The starting design is a 119-residue nanobody with no settled seat on its target: the modelling cannot place it reliably. That target is a MerR family transcriptional regulator from Bacilli, possibly just one domain of it.

Target sequence: MSEKEFRRNLAVFPMSSVMKLTDLTARKIRYYEEQELIFPERNAGNNRLFSLNDIDRLLEIKEMISDDFSIKEIKKQFLKLEQKEKELSEEKIRIALYNDLMKESGLN

Starting nanobody: QVQLQESGGGLVQAGGSLRLSCAASERSSGFRRTGWYRQAPGKEREFVATIFESGAIMYADSVKGRFTISRDNAKNTVYLQMNSLKPEDTAVYYCAAKYSSGSGRYSYWGQGTQVTVSS

Predicted complex (target, then binder):
Amino acid sequence: MSEKEFRRNLAVFPMSSVMKLTDLTARKIRYYEEQELIFPERNAGNNRLFSLNDIDRLLEIKEMISDDFSIKEIKKQFLKLEQKEKELSEEKIRIALYNDLMKESGLN
Amino acid sequence: QVQLQESGGGLVQAGGSLRLSCAASERSSGFRRTGWYRQAPGKEREFVATIFESGAIMYADSVKGRFTISRDNAKNTVYLQMNSLKPEDTAVYYCAAKYSSGSGRYSYWGQGTQVTVSS
Repeated sequence: MSEKEFRRNLAVFPMSSVMKLTDLTARKIRYYEEQELIFPERNAGNNRLFSLNDIDRLLEIKEMISDDFSIKEIKKQFLKLEQKEKELSEEKIRIALYNDLMKESGLN
Repeated sequence: QVQLQESGGGLVQAGGSLRLSCAASERSSGFRRTGWYRQAPGKEREFVATIFESGAIMYADSVKGRFTISRDNAKNTVYLQMNSLKPEDTAVYYCAAKYSSGSGRYSYWGQGTQVTVSS
């Protein structure tokens, strides 16, 4: 995981900041969490904390809702994207391992 | 910067067909989806169809069963096959690509192509 990817997953934004950045109400944001479209962390006071990736996902949800997508359709799209990203990450790991093996063997 | 160019619009009688094309100047790994929107005179622009980077496809209810979206990745082109056209389909059709980078979210829009369906 790159440093950029790590920092984008840090859960540091409170609900009030996310509402301003997305122009969504707290009620809508809580609803999207309830529908398992986002997964914010909780601090010691049980308040939600969001990452930059959570905010991007909320903005995508907002765009798709404006295009009349249902929650079911949005969830299906997100699951399909996550699976594709997992497959690409595993392929990159395999390629890196193959290259390391070829370098160590002197077959470069 | 990505440029989108629509083609294939025109005048057709009700019941006819047209095929729209949206060619992108280059493929970007930041594209989340590419699709079609339309705007009739005096109406707000509305969603028609989209194809996601994942390959998932979505249609507006008003066009389901009549319109088909497809993609040719080698040509960086998205197509809209429009069958069984109705006068209500008359509009300017816009191609839009939704793009994300680490610094922001962007929409790239074509100039639009006129589709006119006569009764």

Every structure here, and every gain, loss or tie, is a computed estimate and has not been measured. Residues are numbered sequentially along each chain, without an antibody numbering scheme. Mutations are always in the binder, whose three binding loops are CDR1, CDR2 and CDR3. Each mutant is compared with its parent, the best design so far.

Could F52R cost the binder some of its predicted grip?

Result: Yes, the modelled grip loosens. An aromatic ring in CDR2 gives way to a long, positive side chain. Neither design can be placed reliably, so there are no contacts to explain the loss.

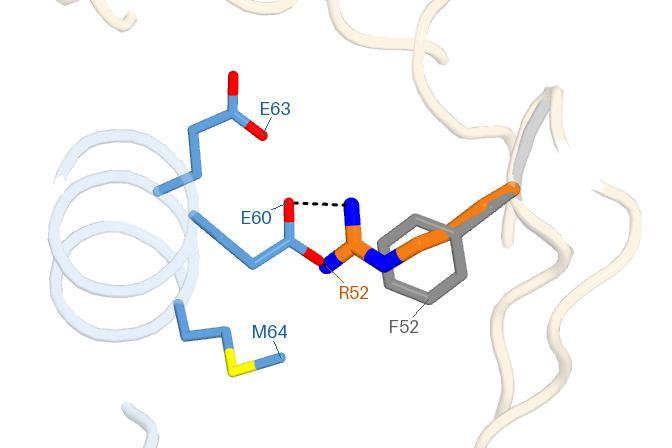
F52R near target E60, E63 and M64, with the old binder laid onto the new pose; close-ups show old side chains in gray, new ones in orange and target residues in blue. The close-ups each come from a single predicted structure, whose polar contacts are dashed; the text goes by what most predictions agree on, which may be fewer bonds.

What would you expect R33Q+F52D to do to the strength of binding?

Result: Probably weaken it, according to the prediction. CDR1 loses a positive charge and CDR2 trades its ring for a negative one. The binder still has no dependable pose, and the two effects cannot be separated.

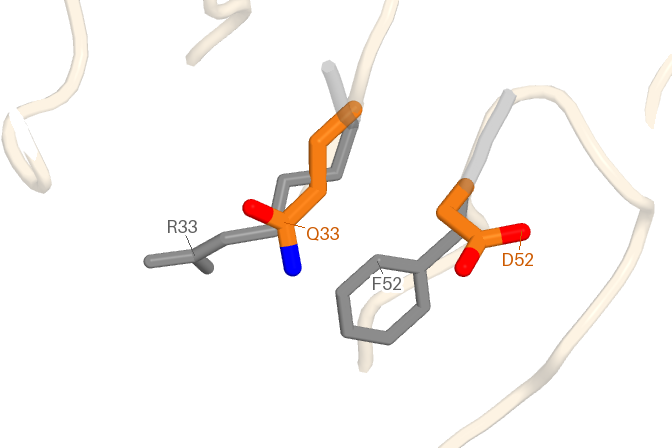
R33Q+F52D, with the old binder laid onto the new pose and no target residue near enough to draw.

Is R32F something I'd regret ordering?

Result: No, predicted binding improves, and this mutant becomes the parent. The binder now takes a definite position, with F32 in CDR1 nestled against target E60, M64, Q77, F78 and L81. The methionine, phenylalanine and leucine in that group form a greasy patch, which plausibly suits an aromatic ring better than a charged arginine.

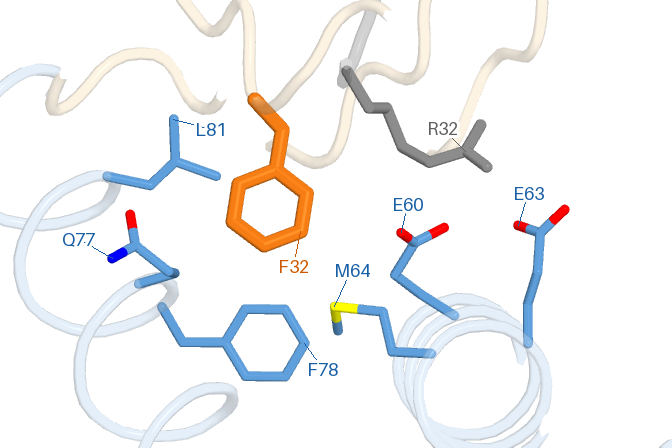
R32F among target E60, E63, M64, Q77, F78 and L81.

Is E53R+S103G predicted to bind more tightly than the parent?

Result: No, far less tightly in the model. In the parent, E53 in CDR2 forms a salt bridge with target K84, while S103 in CDR3 grazes target K4, E5 and R8. The mutant has no reliable pose. Putting a positive charge beside a lysine could be to blame, but this pair alone cannot show that.

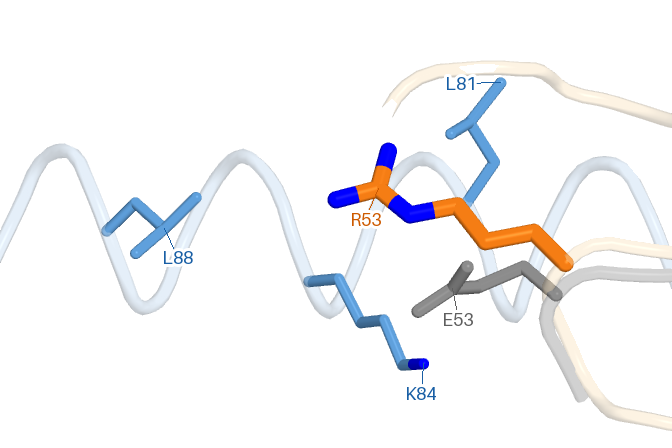
E53R beside target L81, K84 and L88.

Is the binder improved by S100I+S103G?

Result: It appears so, with a large predicted gain, and both mutations are carried forward. In CDR3, S100 only brushes target L81 and E85, whereas I100 rests against target D56. G103 stays in light contact with target E5 and R8. Elsewhere, binder R33 gains packing against target M64, and binder M58 against target E73. A bulkier side chain and a more flexible loop may together help the whole face settle.

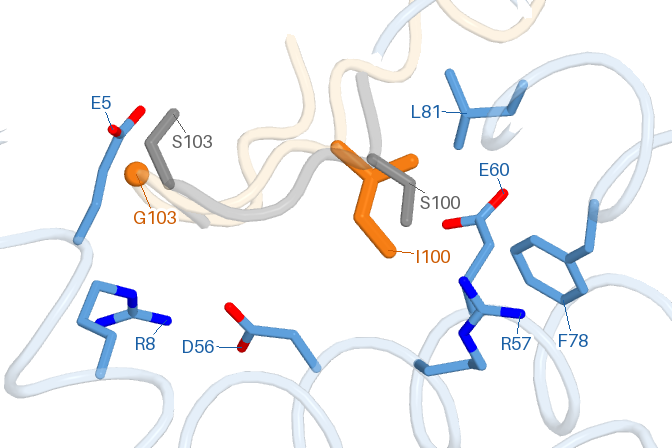
S100I+S103G with target E5, R8, D56, R57, E60, F78 and L81.

Could G102D loosen the modelled grip?

Result: No, predicted binding stays about the same, and the parent is kept. The backbone of binder G102 hydrogen-bonds to target N53. Aspartate keeps that bond, adds a backbone bond to target R8 and leans on target E5. It also brings a negative charge near target E85, which may cancel those gains.

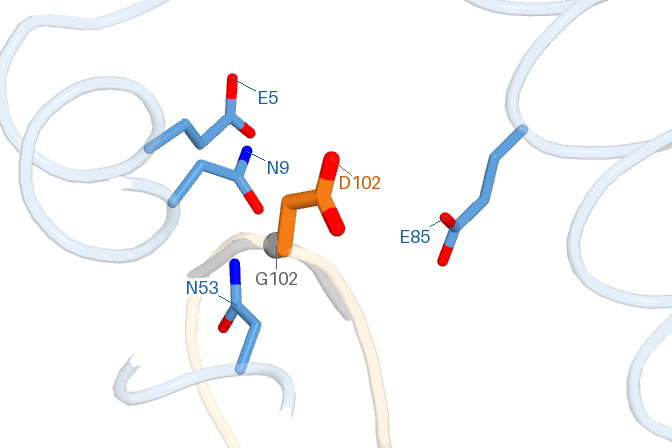
G102D near target E5, N9, N53 and E85.

What effect, if any, would you expect from G103D+G104N?

Result: Much weaker predicted binding. The parent's two CDR3 glycines only skim the target, G103 at E5 and R8, and G104 at R8, N53 and D56, yet replacing both leaves no trustworthy pose. Glycine permits backbone shapes that other residues resist, so the loop may need some of that freedom.

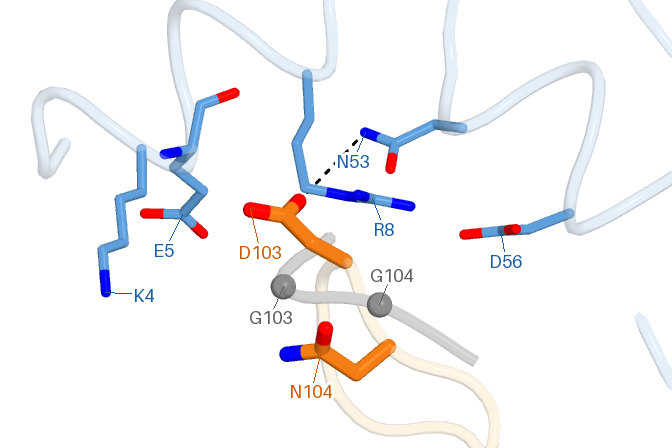
G103D+G104N with target K4, E5, R8, N53 and D56.

Would I regret ordering G104R?

Result: Not really; computed binding is about unchanged, and the parent stays. Where glycine hardly meets the target, arginine lies against target R8, pairing extra contact with likely charge repulsion. Binder I100 shifts from target D56 to L81, and binder G102 gains a backbone hydrogen bond to target E85. The trades seem to even out.

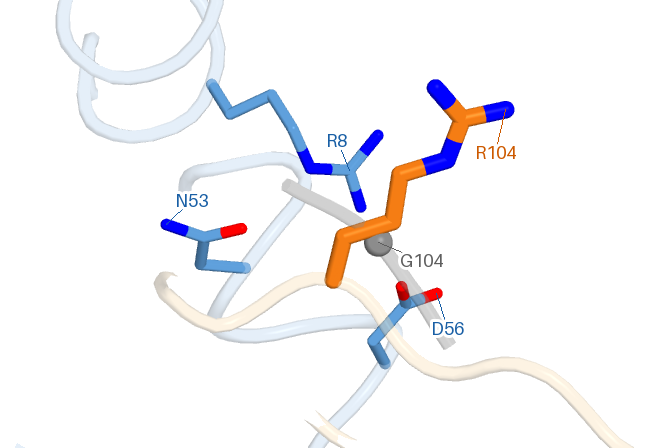
G104R beside target R8, N53 and D56.

Does G104D+R105S bind more tightly than the parent in the model?

Result: No, it is predicted to bind less tightly. In CDR3, R105 lies along target D56, L59 and E60 and forms salt bridges with E60 and E63. Serine keeps only the packing and backbone hydrogen bond at D56. Binder D104 gains salt bridges to target K4 and R8, though it sits near the like-charged D56, and binder K98 picks up target E60. These new pairings apparently fall short of replacing what is lost.

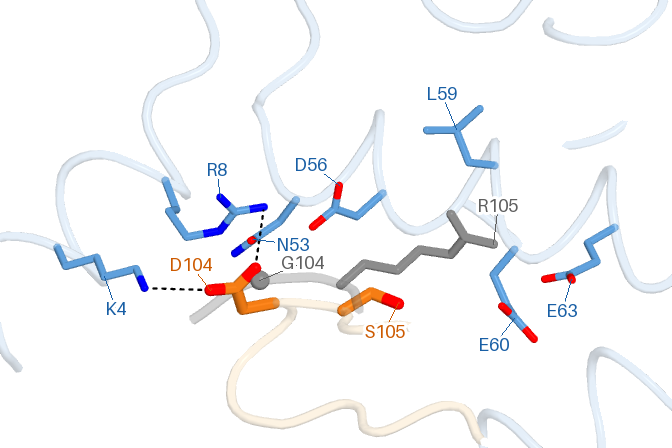
G104D+R105S with target K4, R8, D56, L59, E60 and E63.

Does R33F+R105H make this a better binder?

Result: It appears not; predicted binding worsens sharply. In the parent, both arginines form salt bridges with target E60 and E63, and the mutant can no longer be placed with confidence. Phenylalanine is uncharged and histidine mostly so, which suggests that this acidic patch needs positive partners.

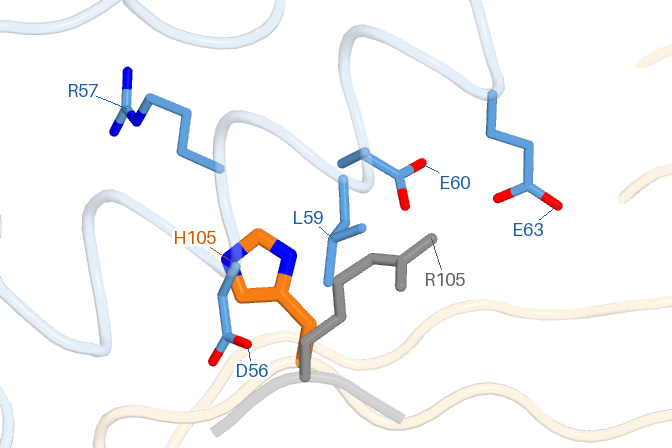
R105H near target D56, R57, L59, E60 and E63, with the mutant laid onto the parent's pose.

Could I100Q cost the binder some predicted grip?

Result: Yes, the computed grip loosens. Glutamine rests on target L81 instead of D56, and binder R33 loses its packing against target M64. The branched, nonpolar isoleucine may hold CDR3 in a better position than a flexible, polar side chain does.

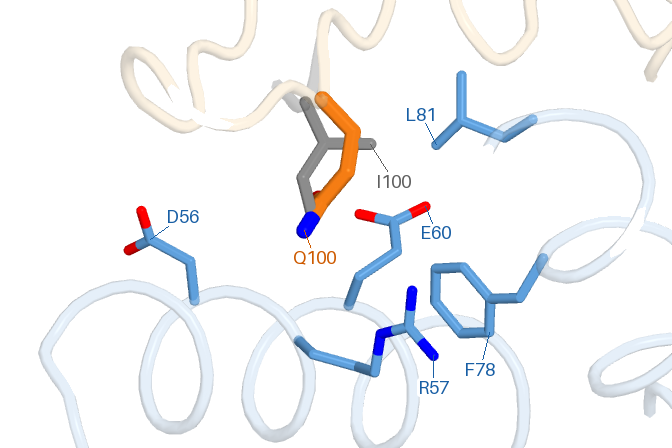
I100Q among target D56, R57, E60, F78 and L81.

How would you expect R105K+S107T to affect binding?

Result: It is predicted to weaken it greatly. Lysine keeps the arginine's contacts with target D56 and E60 but loses L59 and the salt bridge to E63. Binder Y37 also loses its packing on target D67. Position 107 in CDR3 has no consistent target contact either way. Arginine's longer reach and broad charged tip probably matter, although an effect of T107 on loop shape cannot be excluded.

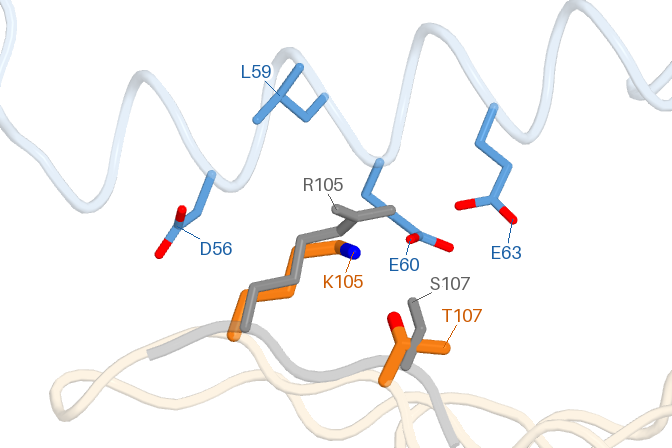
R105K+S107T with target D56, L59, E60 and E63.

Is E53R on its own an order I'd regret?

Result: Not really; predicted binding is about the same, and the parent is retained. Arginine loses the salt bridge to target K84 but still lies against it, so that bridge looks dispensable here. This mutant differs from the earlier, much poorer E53R+S103G only in having isoleucine instead of serine at 100, which points to I100 as an important support.

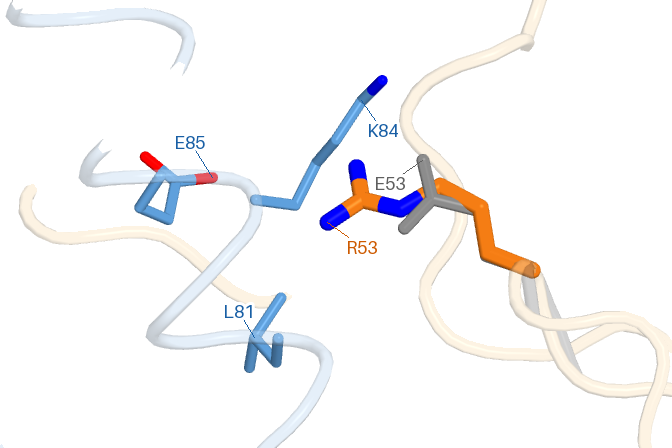
E53R beside target L81, K84 and E85.

Should we expect G102L+G104L to bind more tightly than the parent?

Result: No, the computed binding is weaker. L102 touches target E5 and E85, and its backbone hydrogen bond moves from target N53 to E85. L104 leans on target R8, while binder I100 leaves target D56 for E60 and L81. Two greasy side chains may be a poor match for such charged surroundings, or they may distort the loop.

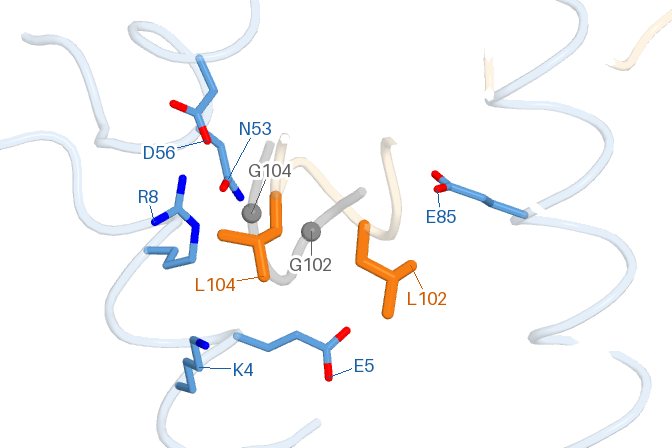
G102L+G104L with target K4, E5, R8, N53, D56 and E85.

Is the binder improved by S54D+I100Y?

Result: It appears not; predicted binding falls a long way. In CDR2, D54 keeps serine's hydrogen bond to target Q77 and adds a salt bridge to target K80, which looks helpful. Y100, however, sits on target E60 and L81 instead of D56, and binder R33 and M58 lose their packing on target M64 and E73, respectively. The large ring may nudge the interface out of place, but neither mutation is tested alone.

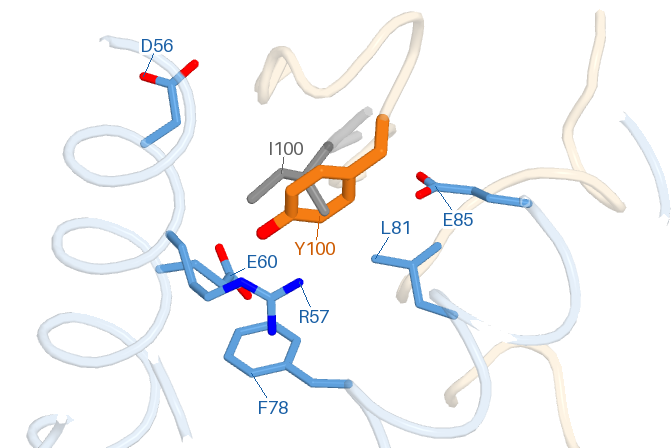
I100Y among target D56, R57, E60, F78, L81 and E85.

Might R33L+S101R loosen the predicted hold on the target?

Result: Yes, the modelled hold is far weaker. The binder adopts a different pose, with L33 just grazing target I93 in place of arginine's contacts with E60, E63 and M64. In CDR3, position 101 goes from brushing target N53 and E85 to resting on target F39. Losing the salt bridges could unseat the binder, as could the bulky new arginine.

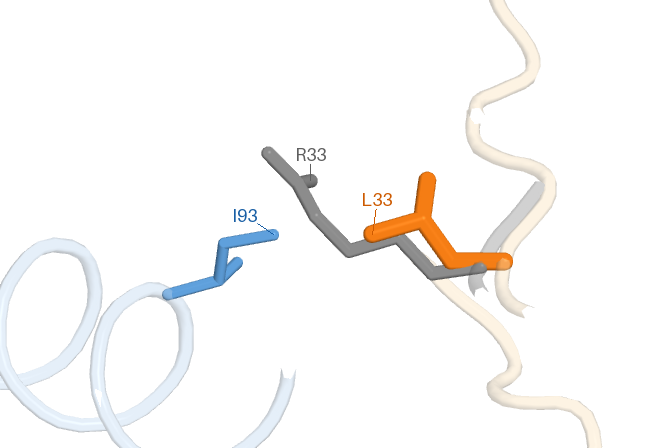
R33L near target I93, with the old binder laid onto the new pose.

What would you expect G102S to do to binding, if anything?

Result: Probably nothing; the prediction is about level, and the parent stays. Serine preserves the backbone hydrogen bond to target N53, adds another to target E85 and also hydrogen-bonds to target E5. Such polar bonds often just replace bonds to water, which may explain the lack of gain.

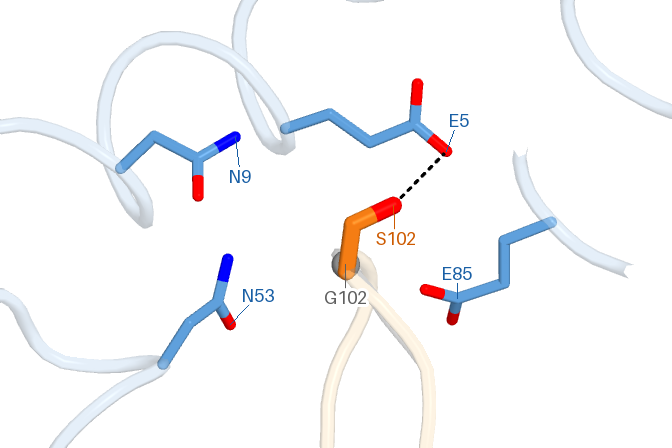
G102S near target E5, N9, N53 and E85.

Would I be sorry to have ordered F32L+R33N?

Result: Probably; predicted binding gets much worse. No dependable pose remains. Leucine offers less surface than phenylalanine to the patch around target M64, F78 and L81, and asparagine cannot form arginine's salt bridges with target E60 and E63. Either change in CDR1 could account for the drop.

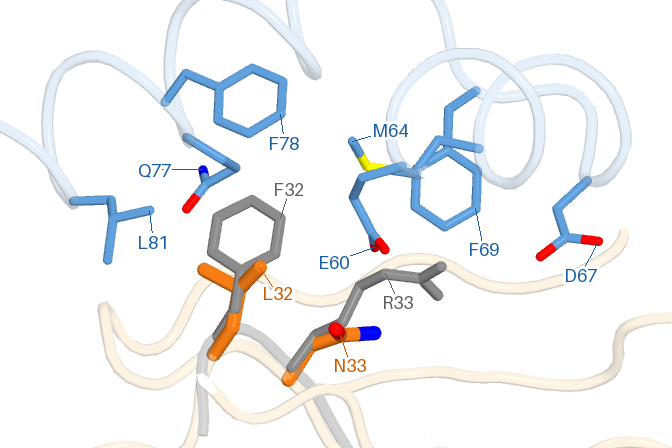
F32L+R33N near target E60, M64, Q77, F78 and L81, with the mutant laid onto the parent's pose.

The best design overall is R32F+S100I+S103G. It has a confidently modelled interface, mostly on the target's helices, and is predicted to bind far better than the start.

Final sequence: QVQLQESGGGLVQAGGSLRLSCAASERSSGFFRTGWYRQAPGKEREFVATIFESGAIMYADSVKGRFTISRDNAKNTVYLQMNSLKPEDTAVYYCAAKYISGGGRYSYWGQGTQVTVSS

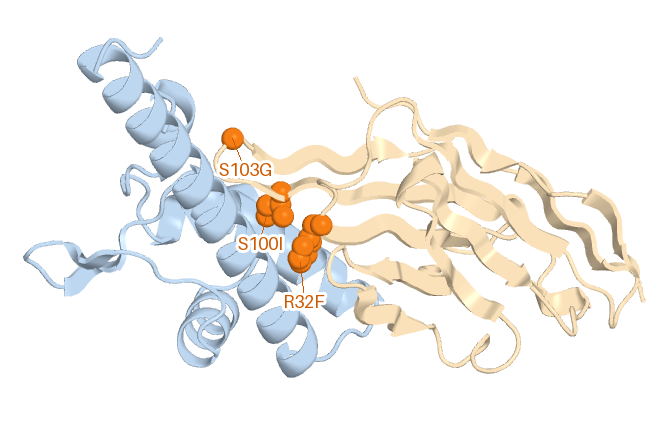
The whole final complex, with the target in pale blue, the binder in pale orange and the side chains that differ from the start as orange spheres.

So what does this target want from a binder? The predictions favor an aromatic anchor next to positive charges. Binder F32 covers the greasy patch of target M64, F78 and L81. Binder R33 and R105 both pair with target E60 and E63, helped by binder K98 at E63. Every mutant that replaces either arginine fares worse, even with lysine at 105, though each also carries a second mutation.

Around that core, binder F52 meets target M64, F69 and Q77, and binder F47, T50 and M58 also gather on target F69. Binder Y37 and S54 supply hydrogen bonds to target D67 and Q77, respectively. Most of these positions are never varied, so the case for them rests mainly on the modelled structure.

In CDR3, the predictions favor the medium-sized, nonpolar isoleucine at 100, with glycine at 103 as its companion in the best design. The single swaps tried at 102 and 104 are tolerated but bring no gain. The models argue against charged residues at 52, against replacing two of the glycines at 102 to 104 at once, and against trading the central aromatic and arginine contacts for extra bonds at the edge of the interface.